# Mutating a nanobody against the SIS domain of glutamine–fructose-6-phosphate aminotransferase

The target is the SIS domain of glutamine–fructose-6-phosphate aminotransferase [isomerizing] from Xylella fastidiosa.

Target sequence: AESVFRGITGIQILACGTSYYAGLTARYWIEAIAGLPCQVEIASEYRYRKAYVNPQHLVVTISQSGETLDTLEALKYAKALGHRHTLSICNAPDSAIPRISELICYTRAGPEIGVASTKAFTTQLVVLFQLAVALGVLRGA

Starting nanobody, numbered sequentially along the chain: QLQLQESGPGLVKPSETLSLTCTVSGGSINLALYLWSWIRQPPGKGLEWIGHIGFLGITNYNPSLENRVTISVDTSKNQFSLKLSSVTAADTAVYYCARDMFIRRRDEPFPYRGQGTLVTVSS

Co-folded model of the target and the binder:
């Protein structure tokens, strides 16, 4: 993950519903803390327009289930357009969106070794803030 | 060679506080991409996640335990610790500390964990 974060030149967030608004808030943190341009778009609109592509931009999807159809299809569209790096932020490790993503960040806590956790993260916002700080630290901002 | 080693008393009396420390060597605890976790396995049962702490000091705890759990970090000693208050016999388990990834590749291997230490709650 470190090499990806050091090499990207911008971020494209794709999400629906409440996750979209979490993305809009995170844009301010990413720009201020990480110094990266950040675009946030509703997944259903992104997948049906002629979108600009920069292969060095990180495509970030935000979902709870990892199964949101519009978000999954927008991610597929972004990959087909030539985006090379993808990050999925979601609560469901074995769901469709993380399955086709290069990088994964789960909003539910729990170790991979098969221990299920019911601890709710307070919000996607906490995870997105941590992402912005991690990007800033790794990129020297 | 990252290494995690649990330490603390192997026997704790009921109603007291279980206190364990994980010492991290071969790598720094203050890294942005990692979470530092406590996990336990009661006798004859599966693994149960207790909680973790991240590089910003942000903690998340298993809801079934959160009223009794504190996880903290001491970056100067490269250690993180667990306190579990008001223990009962049900808290008897092998306790593990672990490093997990905040952000990981889909195909990345399982998180690193320590050898484990048995803590028995008994009068």
């Amino acid at each position: 993950a470190e090499s990806v974060f050091r090499g990207i030149t911008g971020i494209q967030i794709l999400a629906c519903g409440t996750s979209y608004y979490a993305g809009l808030t995170a844009r301010y943190w990413i720009e201020a803390i990480a110094g990266l341009p950040c675009q946030v778009e509703i997944a259903s609109e992104y997948r049906y327009r002629k979108a600009y592509v920069n292969p060095q931009h990180l495509v970030v999807t935000i979902s709870q289930s990892g199964e949101t159809l519009d978000t999954l299809e927008a991610l597929k569209y972004a990959k087909a357009l030539g985006h090379r790096h993808t990050l999925s932020i979601c609560n469901a490790p074995d769901s469709a969106i993380p399955r086709i993503s290069e990088l994964i960040c789960y909003t539910r806590a729990g170790p991979e070794i098969g221990v299920a956790s019911t601890k709710a993260f307070t919000t996607q916002l906490v995870v997105l803030f941590q992402l912005a700080v991690a990007l800033g630290v790794l990129r020297g901002a | 060679q990252l290494q995690l080693q649990e330490s603390g008393p192997g026997l704790v009396k009921p109603s007291e506080t279980l206190s364990l420390t994980c010492t991290v060597s071969g790598g720094s605890i203050n890294l942005a991409l990692y979470l530092w976790s406590w996990i336990r396995q009661p006798p004859g049962k599966g693994l149960e996640w207790i909680g973790h702490i991240g590089f910003l000091g942000i903690t998340n705890y298993n809801p079934s335990l959160e009223n009794r759990v504190t996880i903290s970090v001491d970056t100067s000693k490269n250690q993180f610790s667990l306190k579990l208050s008001s223990v009962t016999a049900a808290d008897t388990a092998v306790y593990y500390c672990a490093r997990d990834m905040f952000i990981r590749r889909r195909d990345e291997p399982f998180p690193y964990r320590g050898q484990g230490t048995l803590v028995t709650v008994s009068s």

All structures and binding outcomes described here are computed predictions, not measurements.

1. Ile58Leu + Phe110Asn leaves predicted binding about the same, so the starting nanobody remains the working design. In CDR2, residue 58 moves from target Gln130 to the neighbouring Phe129 as the binder shifts. In CDR3, Asn110 reaches target Tyr106, whereas phenylalanine had no steady partner. Binder Arg106 loses its backbone hydrogen bond to target Glu102, so gains and losses may cancel.

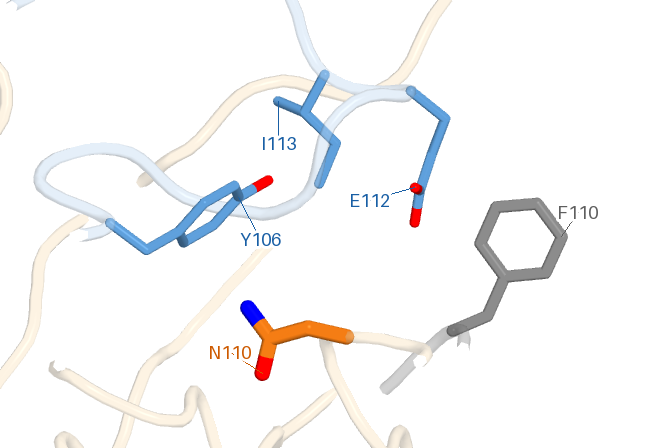
Phe110Asn near target Tyr106, Glu112 and Ile113, with the old side chain gray, the new one orange and target residues blue. The close-ups each come from a single predicted structure, whose polar contacts are dashed; the text goes by what most predictions agree on, which may be fewer bonds.

2. With Leu33Phe + Ile103Val, the modelled interaction is essentially unchanged, and neither mutation is kept. The larger CDR1 residue 33 retains target Glu2, Phe5 and Leu138 and adds Ala134. The smaller CDR3 residue 103 gives up target Leu87 but stays against Phe5, Leu103 and Cys105.

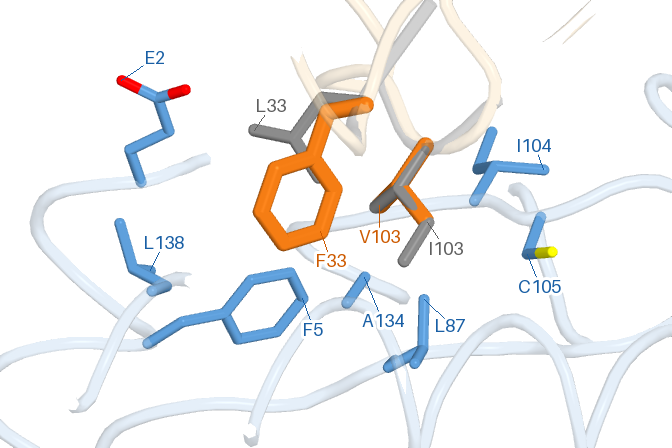
Leu33Phe + Ile103Val among target Glu2, Phe5, Leu87, Cys105, Ala134 and Leu138.

3. Leu56Phe is expected neither to help nor to hurt, and is set aside. This CDR2 leucine rests against Val133 on a target helix; with phenylalanine the binder repositions and the ring meets target Phe129, a turn away. One hydrophobic contact apparently substitutes for another.

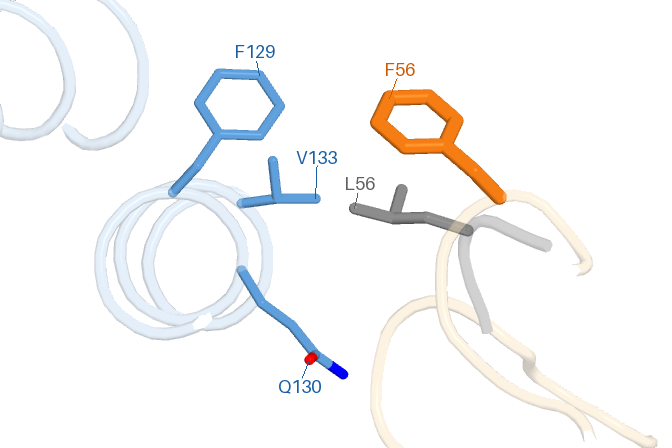
Leu56Phe beside target Phe129, Gln130 and Val133.

4. Arg104Gly is predicted to improve binding and enters the working design. This CDR3 arginine lies against target Tyr106 and hydrogen-bonds to it. Glycine keeps only the main-chain hydrogen bond to Ile104 on the same target strand. As the binder resettles, its Arg105 backbone bonds to target Tyr106 and its Phe55 reaches target Val137. A more flexible loop may be worth more than the lost side chain.

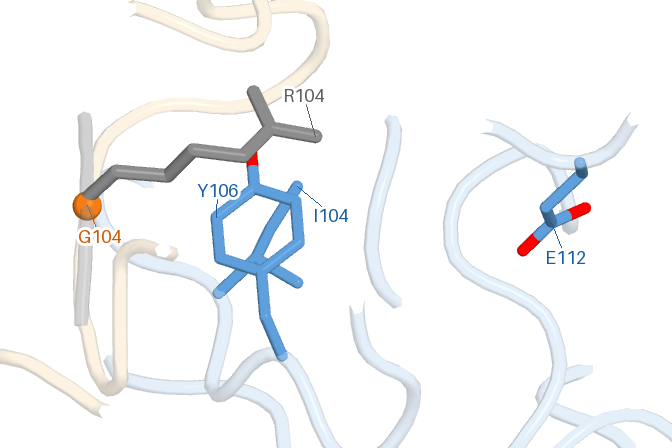
Arg104Gly with target Ile104, Tyr106 and Glu112.

5. The variant Leu33Phe + Phe102Leu is expected to be a weaker binder and is dropped. Residue 33 exchanges target Ala1 for Ala134, while the adjacent binder Ala32 loses target Ala134 and Val137. In CDR3, Leu102 keeps target Gln130 and the backbone bond to Tyr106, but lacks the ring's contacts with Cys105, Val127 and Leu131. This variant alone cannot show which mutation is responsible.

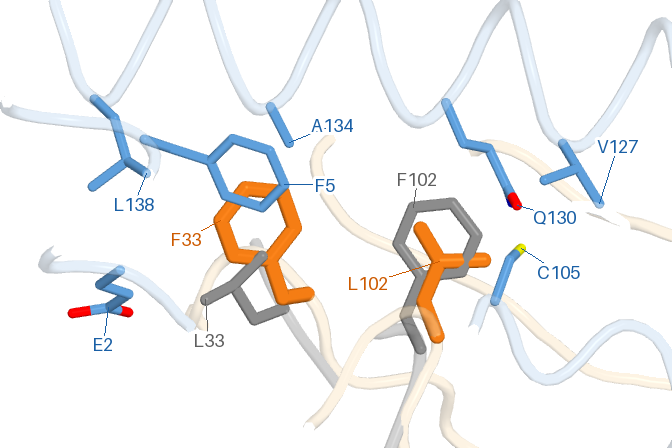
Leu33Phe + Phe102Leu among target Phe5, Cys105, Val127, Gln130, Ala134 and Leu138.

6. Leu33Phe alone makes the nanobody far less likely to bind, by the model. Leucine, which is retained, fits among target Ala1, Glu2, Phe5 and Leu138. The mutant cannot be placed reliably on the target, so there are no new contacts to interpret. The ring may be awkward here, although variant 2 suggests that its cost depends on the surrounding sequence.

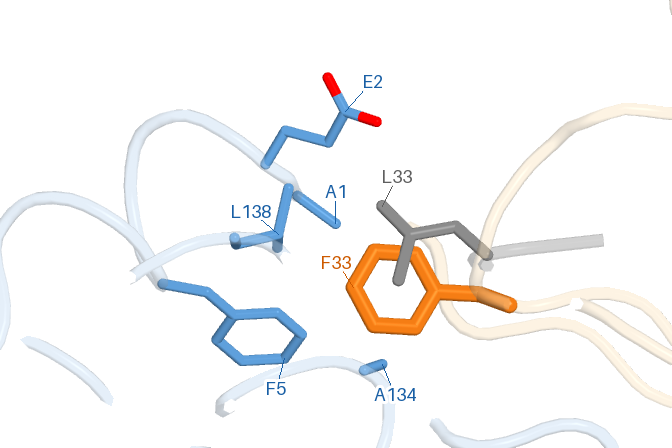
Leu33Phe with target Ala1, Glu2, Phe5, Ala134 and Leu138.

7. Gly104Ile is predicted to impair binding, so glycine stays. Isoleucine preserves the backbone bond to target Ile104 and adds side-chain contact with it. However, the binder moves, separating its Phe55 from target Val137 and its Ile58 from target Phe129, while other contacts form. Branching close to the backbone may restrict how the loop settles.

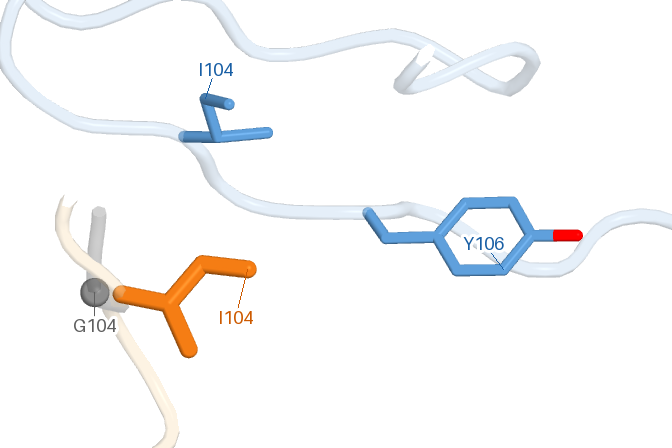
Gly104Ile beside target Ile104 and Tyr106.

8. With Ile103Val + Pro109Leu, the modelled interaction gets stronger, and both mutations are carried forward. Valine keeps target Phe5 and Cys105 while releasing Leu87 and Leu103. Further along CDR3, proline had no stable partner, but Leu109 reaches target Ile104, plausibly covering more of the strand's hydrophobic surface. Binder Asn60 and Arg106 also gain hydrogen bonds to the target backbone at Thr107 and Pro98, respectively. Either mutation, or both, could supply the benefit.

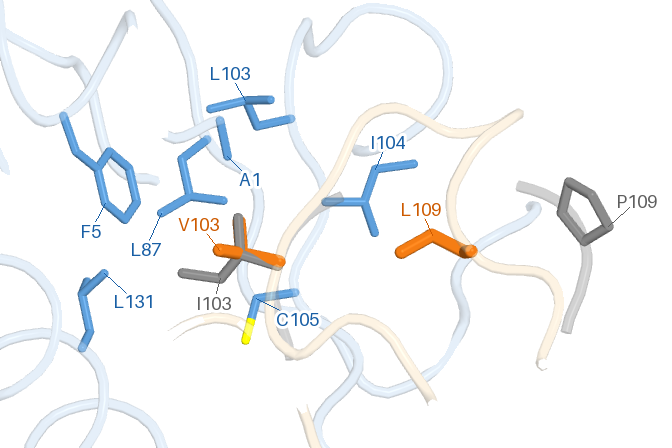
Ile103Val + Pro109Leu among target Phe5, Leu87, Leu103, Ile104 and Cys105.

9. Ile58Met + Gly104Tyr is expected to hurt and is not adopted. Methionine touches target Phe129 and Gln130 just as isoleucine does. Tyrosine keeps the backbone bond to target Ile104 and adds contact with Tyr106, but binder Asn60 loses its bond to target Thr107, and framework Glu66 switches its salt bridge from target Lys119 to Arg108. The cost cannot be assigned to either mutation alone.

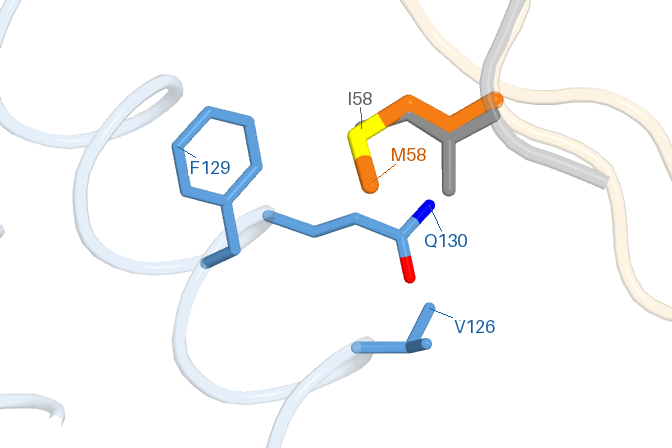
Ile58Met near target Val126, Phe129 and Gln130.

10. Leu109Val weakens the modelled interaction, and the working design keeps leucine. Leucine touches target Ile104, whereas valine, like the original proline, finds no lasting contact. Hydrophobic character alone therefore seems insufficient: the side chain probably needs enough length to reach the strand.

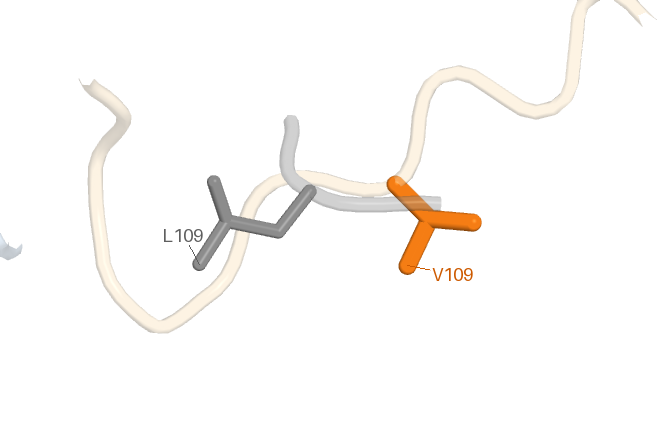
Leu109Val, with the old binder laid onto the new pose and no target residue close enough to draw.

11. Arg105His makes little difference to predicted binding and is not retained. The CDR3 arginine forms a salt bridge with target Glu102. Histidine replaces this with a hydrogen bond and also leans against target Leu103, suggesting that a full positive charge is dispensable here.

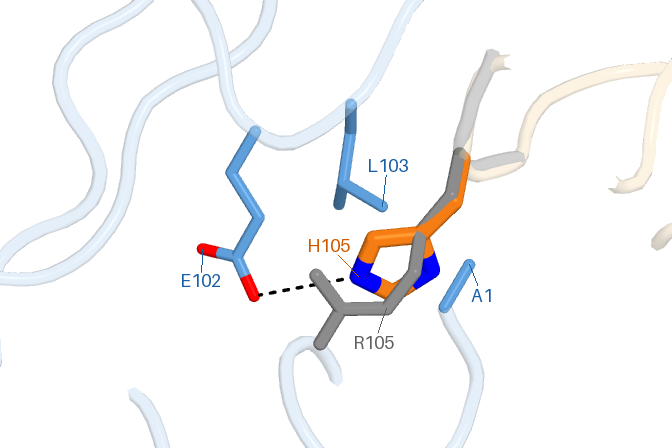
Arg105His with target Ala1, Glu102 and Leu103.

12. Phe102Leu alone is expected to give a stronger binder and joins the working design. Leucine keeps target Gln130 and Leu131 but gives up Cys105 and Val127. Its binder neighbour Val103 moves off target Cys105 and onto Leu103 and Leu131, so the smaller residue may let the pair sit more comfortably. Together with variant 6, this points to Leu33Phe as the likelier problem in variant 5, although the background has since changed.

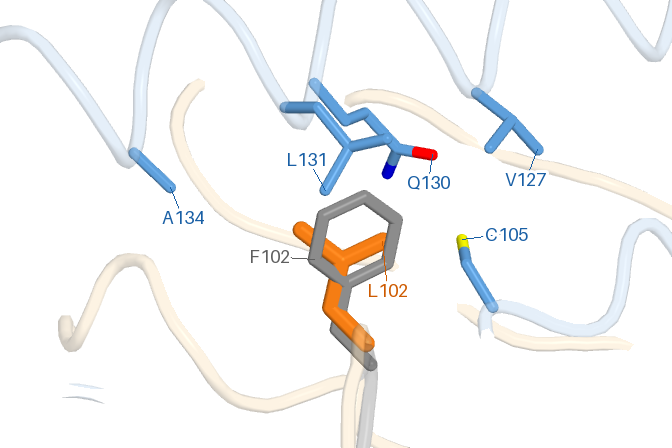
Phe102Leu among target Cys105, Val127, Gln130, Leu131 and Ala134.

13. Gly104Met is about as likely to bind as the working design, by the model, and glycine remains. Methionine keeps the backbone bond to target Ile104 and adds side-chain contact there, while binder Leu102 loses target Leu131. An unbranched, flexible chain may be easier to accommodate than the isoleucine of variant 7.

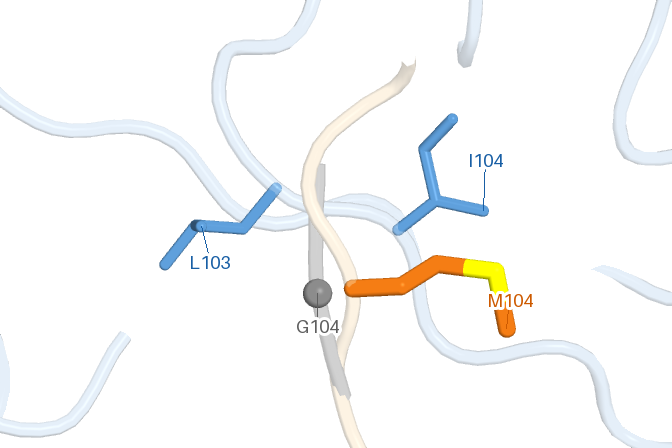
Gly104Met beside target Leu103 and Ile104.

14. Thr59Val + Val103Tyr is predicted to impair binding and is discarded. CDR2 residue 59 has no consistent target contact in either form. Tyr103 keeps target Phe5 and Leu131, trades Ala1 and Leu103 for Leu87 and Cys105, and hydrogen-bonds to the target backbone at Val127 and Leu131. Its bulk may displace binder Leu102 from target Leu131, but an effect of Thr59Val cannot be excluded.

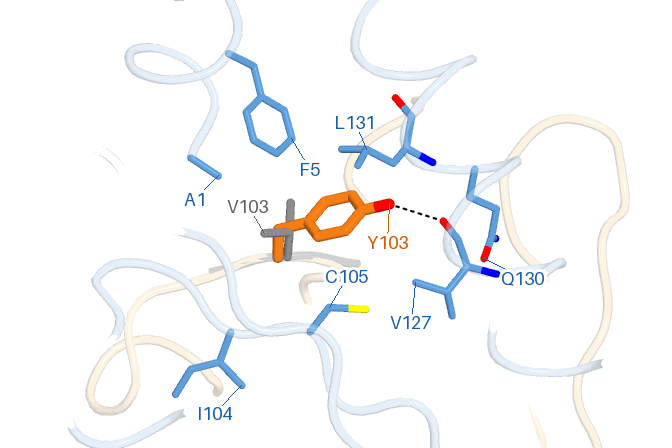
Val103Tyr among target Phe5, Cys105, Val127 and Leu131.

15. Val103Ile + Gly104Arg, which restores two starting residues, is expected to hurt, and the working design stands. Isoleucine regains target Leu87 and Cys105, and arginine again hydrogen-bonds to target Tyr106. Yet binder residues 102 and 103 both lose target Leu131, a contact that may matter more than those recovered.

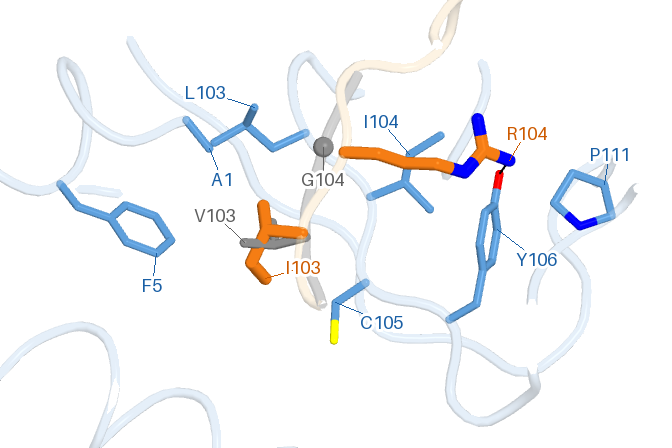
Val103Ile + Gly104Arg with target Phe5, Leu103, Ile104, Cys105, Tyr106 and Pro111.

16. With Arg106Met, predicted binding holds steady, and arginine is kept. Both side chains at this CDR3 position lie along target Arg99 and Ile104. Methionine touches target Pro98 but lacks arginine's hydrogen bond to its backbone. The position may depend more on a long side chain than on charge.

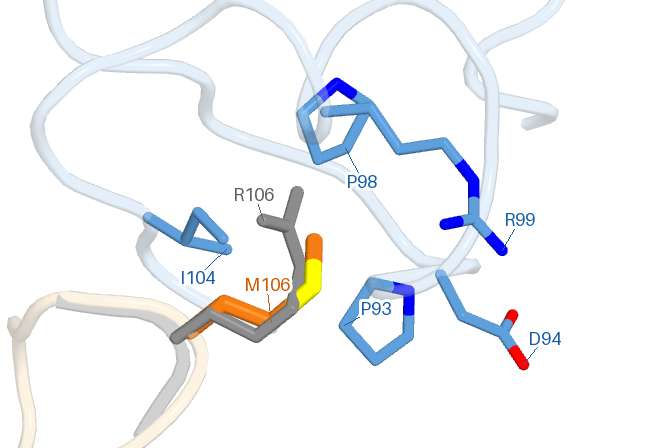
Arg106Met near target Pro98, Arg99 and Ile104.

17. Asn60Thr + Arg105Asn has no clear effect on the modelled interaction and is not carried forward. CDR2 residue 60 loses its hydrogen bond to target Thr107 and merely grazes Val126. Residue 105 loses its salt bridge, only brushing target Glu102 and Leu103. Neither polar link appears essential, although a new bond from binder Arg106 to the backbone of target Arg99 may compensate.

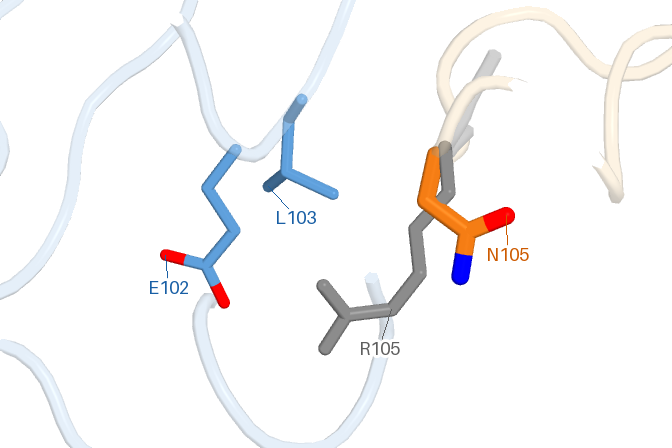
Arg105Asn beside target Glu102 and Leu103.

18. His52Gln + Phe55Gly is less likely to bind, by the model, and both CDR2 mutations are rejected. Residue 52 only skims target Arg108 before and after. Phe55 covers target Val133 and Val137, whereas glycine leaves them and makes faint contact with Gln130. Losing this hydrophobic cover is the likelier explanation, though neither mutation is tested separately.

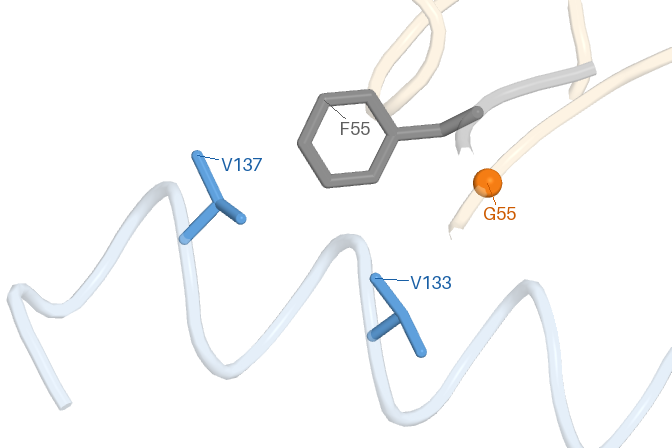
Phe55Gly with target Val133 and Val137.

19. With Val103Ile alone, the modelled interaction gets weaker, so valine stays. The longer side chain gains target Leu87 and Cys105 but loses Ala1 and Leu131, and binder Leu102 also leaves target Leu131. Even one extra carbon seems to disturb the fit in this background, which could account for variant 15 without any contribution from arginine.

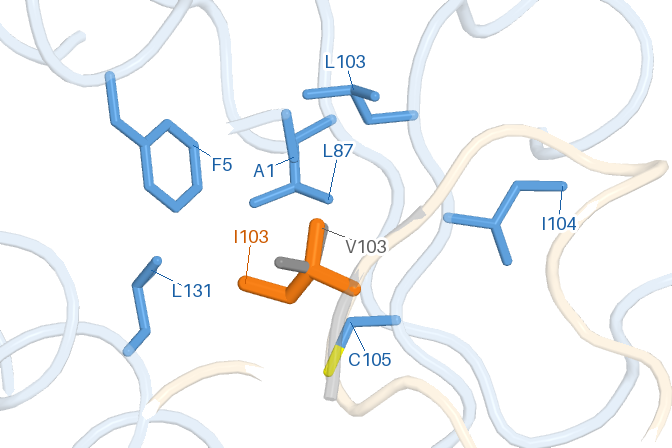
Val103Ile among target Ala1, Phe5, Leu87, Leu103, Cys105 and Leu131.

The best design overall is variant 12, which carries Phe102Leu + Ile103Val + Arg104Gly + Pro109Leu, all in CDR3. It is predicted to bind far better than the starting nanobody, with moderate confidence in the modelled interface.

Final sequence: QLQLQESGPGLVKPSETLSLTCTVSGGSINLALYLWSWIRQPPGKGLEWIGHIGFLGITNYNPSLENRVTISVDTSKNQFSLKLSSVTAADTAVYYCARDMLVGRRDELFPYRGQGTLVTVSS

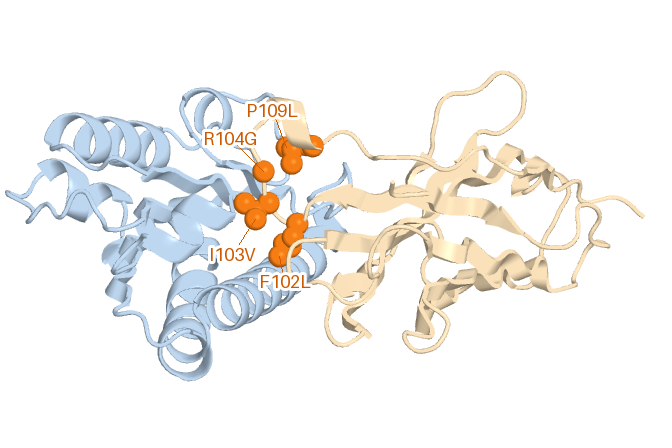
The final complex, with the target pale blue, the binder pale orange and the side chains that differ from the start as orange spheres.

For this target, the predictions favor a CDR3 that bonds to a strand through its backbone and places modestly sized hydrophobic residues beside it. Binder Leu102 meets target Gln130 and Leu131, while binder Val103 meets target Phe5, Leu103 and Leu131. Glycine suits binder position 104, where methionine is also tolerated, and position 109 appears to need leucine's reach to target Ile104.

Outside CDR3, the predictions favor hydrophobic cover for the target helices: binder Ala32 against target Ala134 and Val137, binder Leu33 against target Phe5 and Leu138, binder Phe55 against target Val133 and Val137, and nonpolar binder residues 56 and 58 alongside. The polar contacts at binder positions 60, 105 and 106 seem more replaceable.

The binder changes to avoid, by the model, are phenylalanine at 33 or 102, residues larger than valine at 103, isoleucine at 104, a shorter side chain at 109 and probably removal of the ring at 55. Added contacts alone are a poor guide, because a larger side chain can gain partners while its neighbours lose theirs.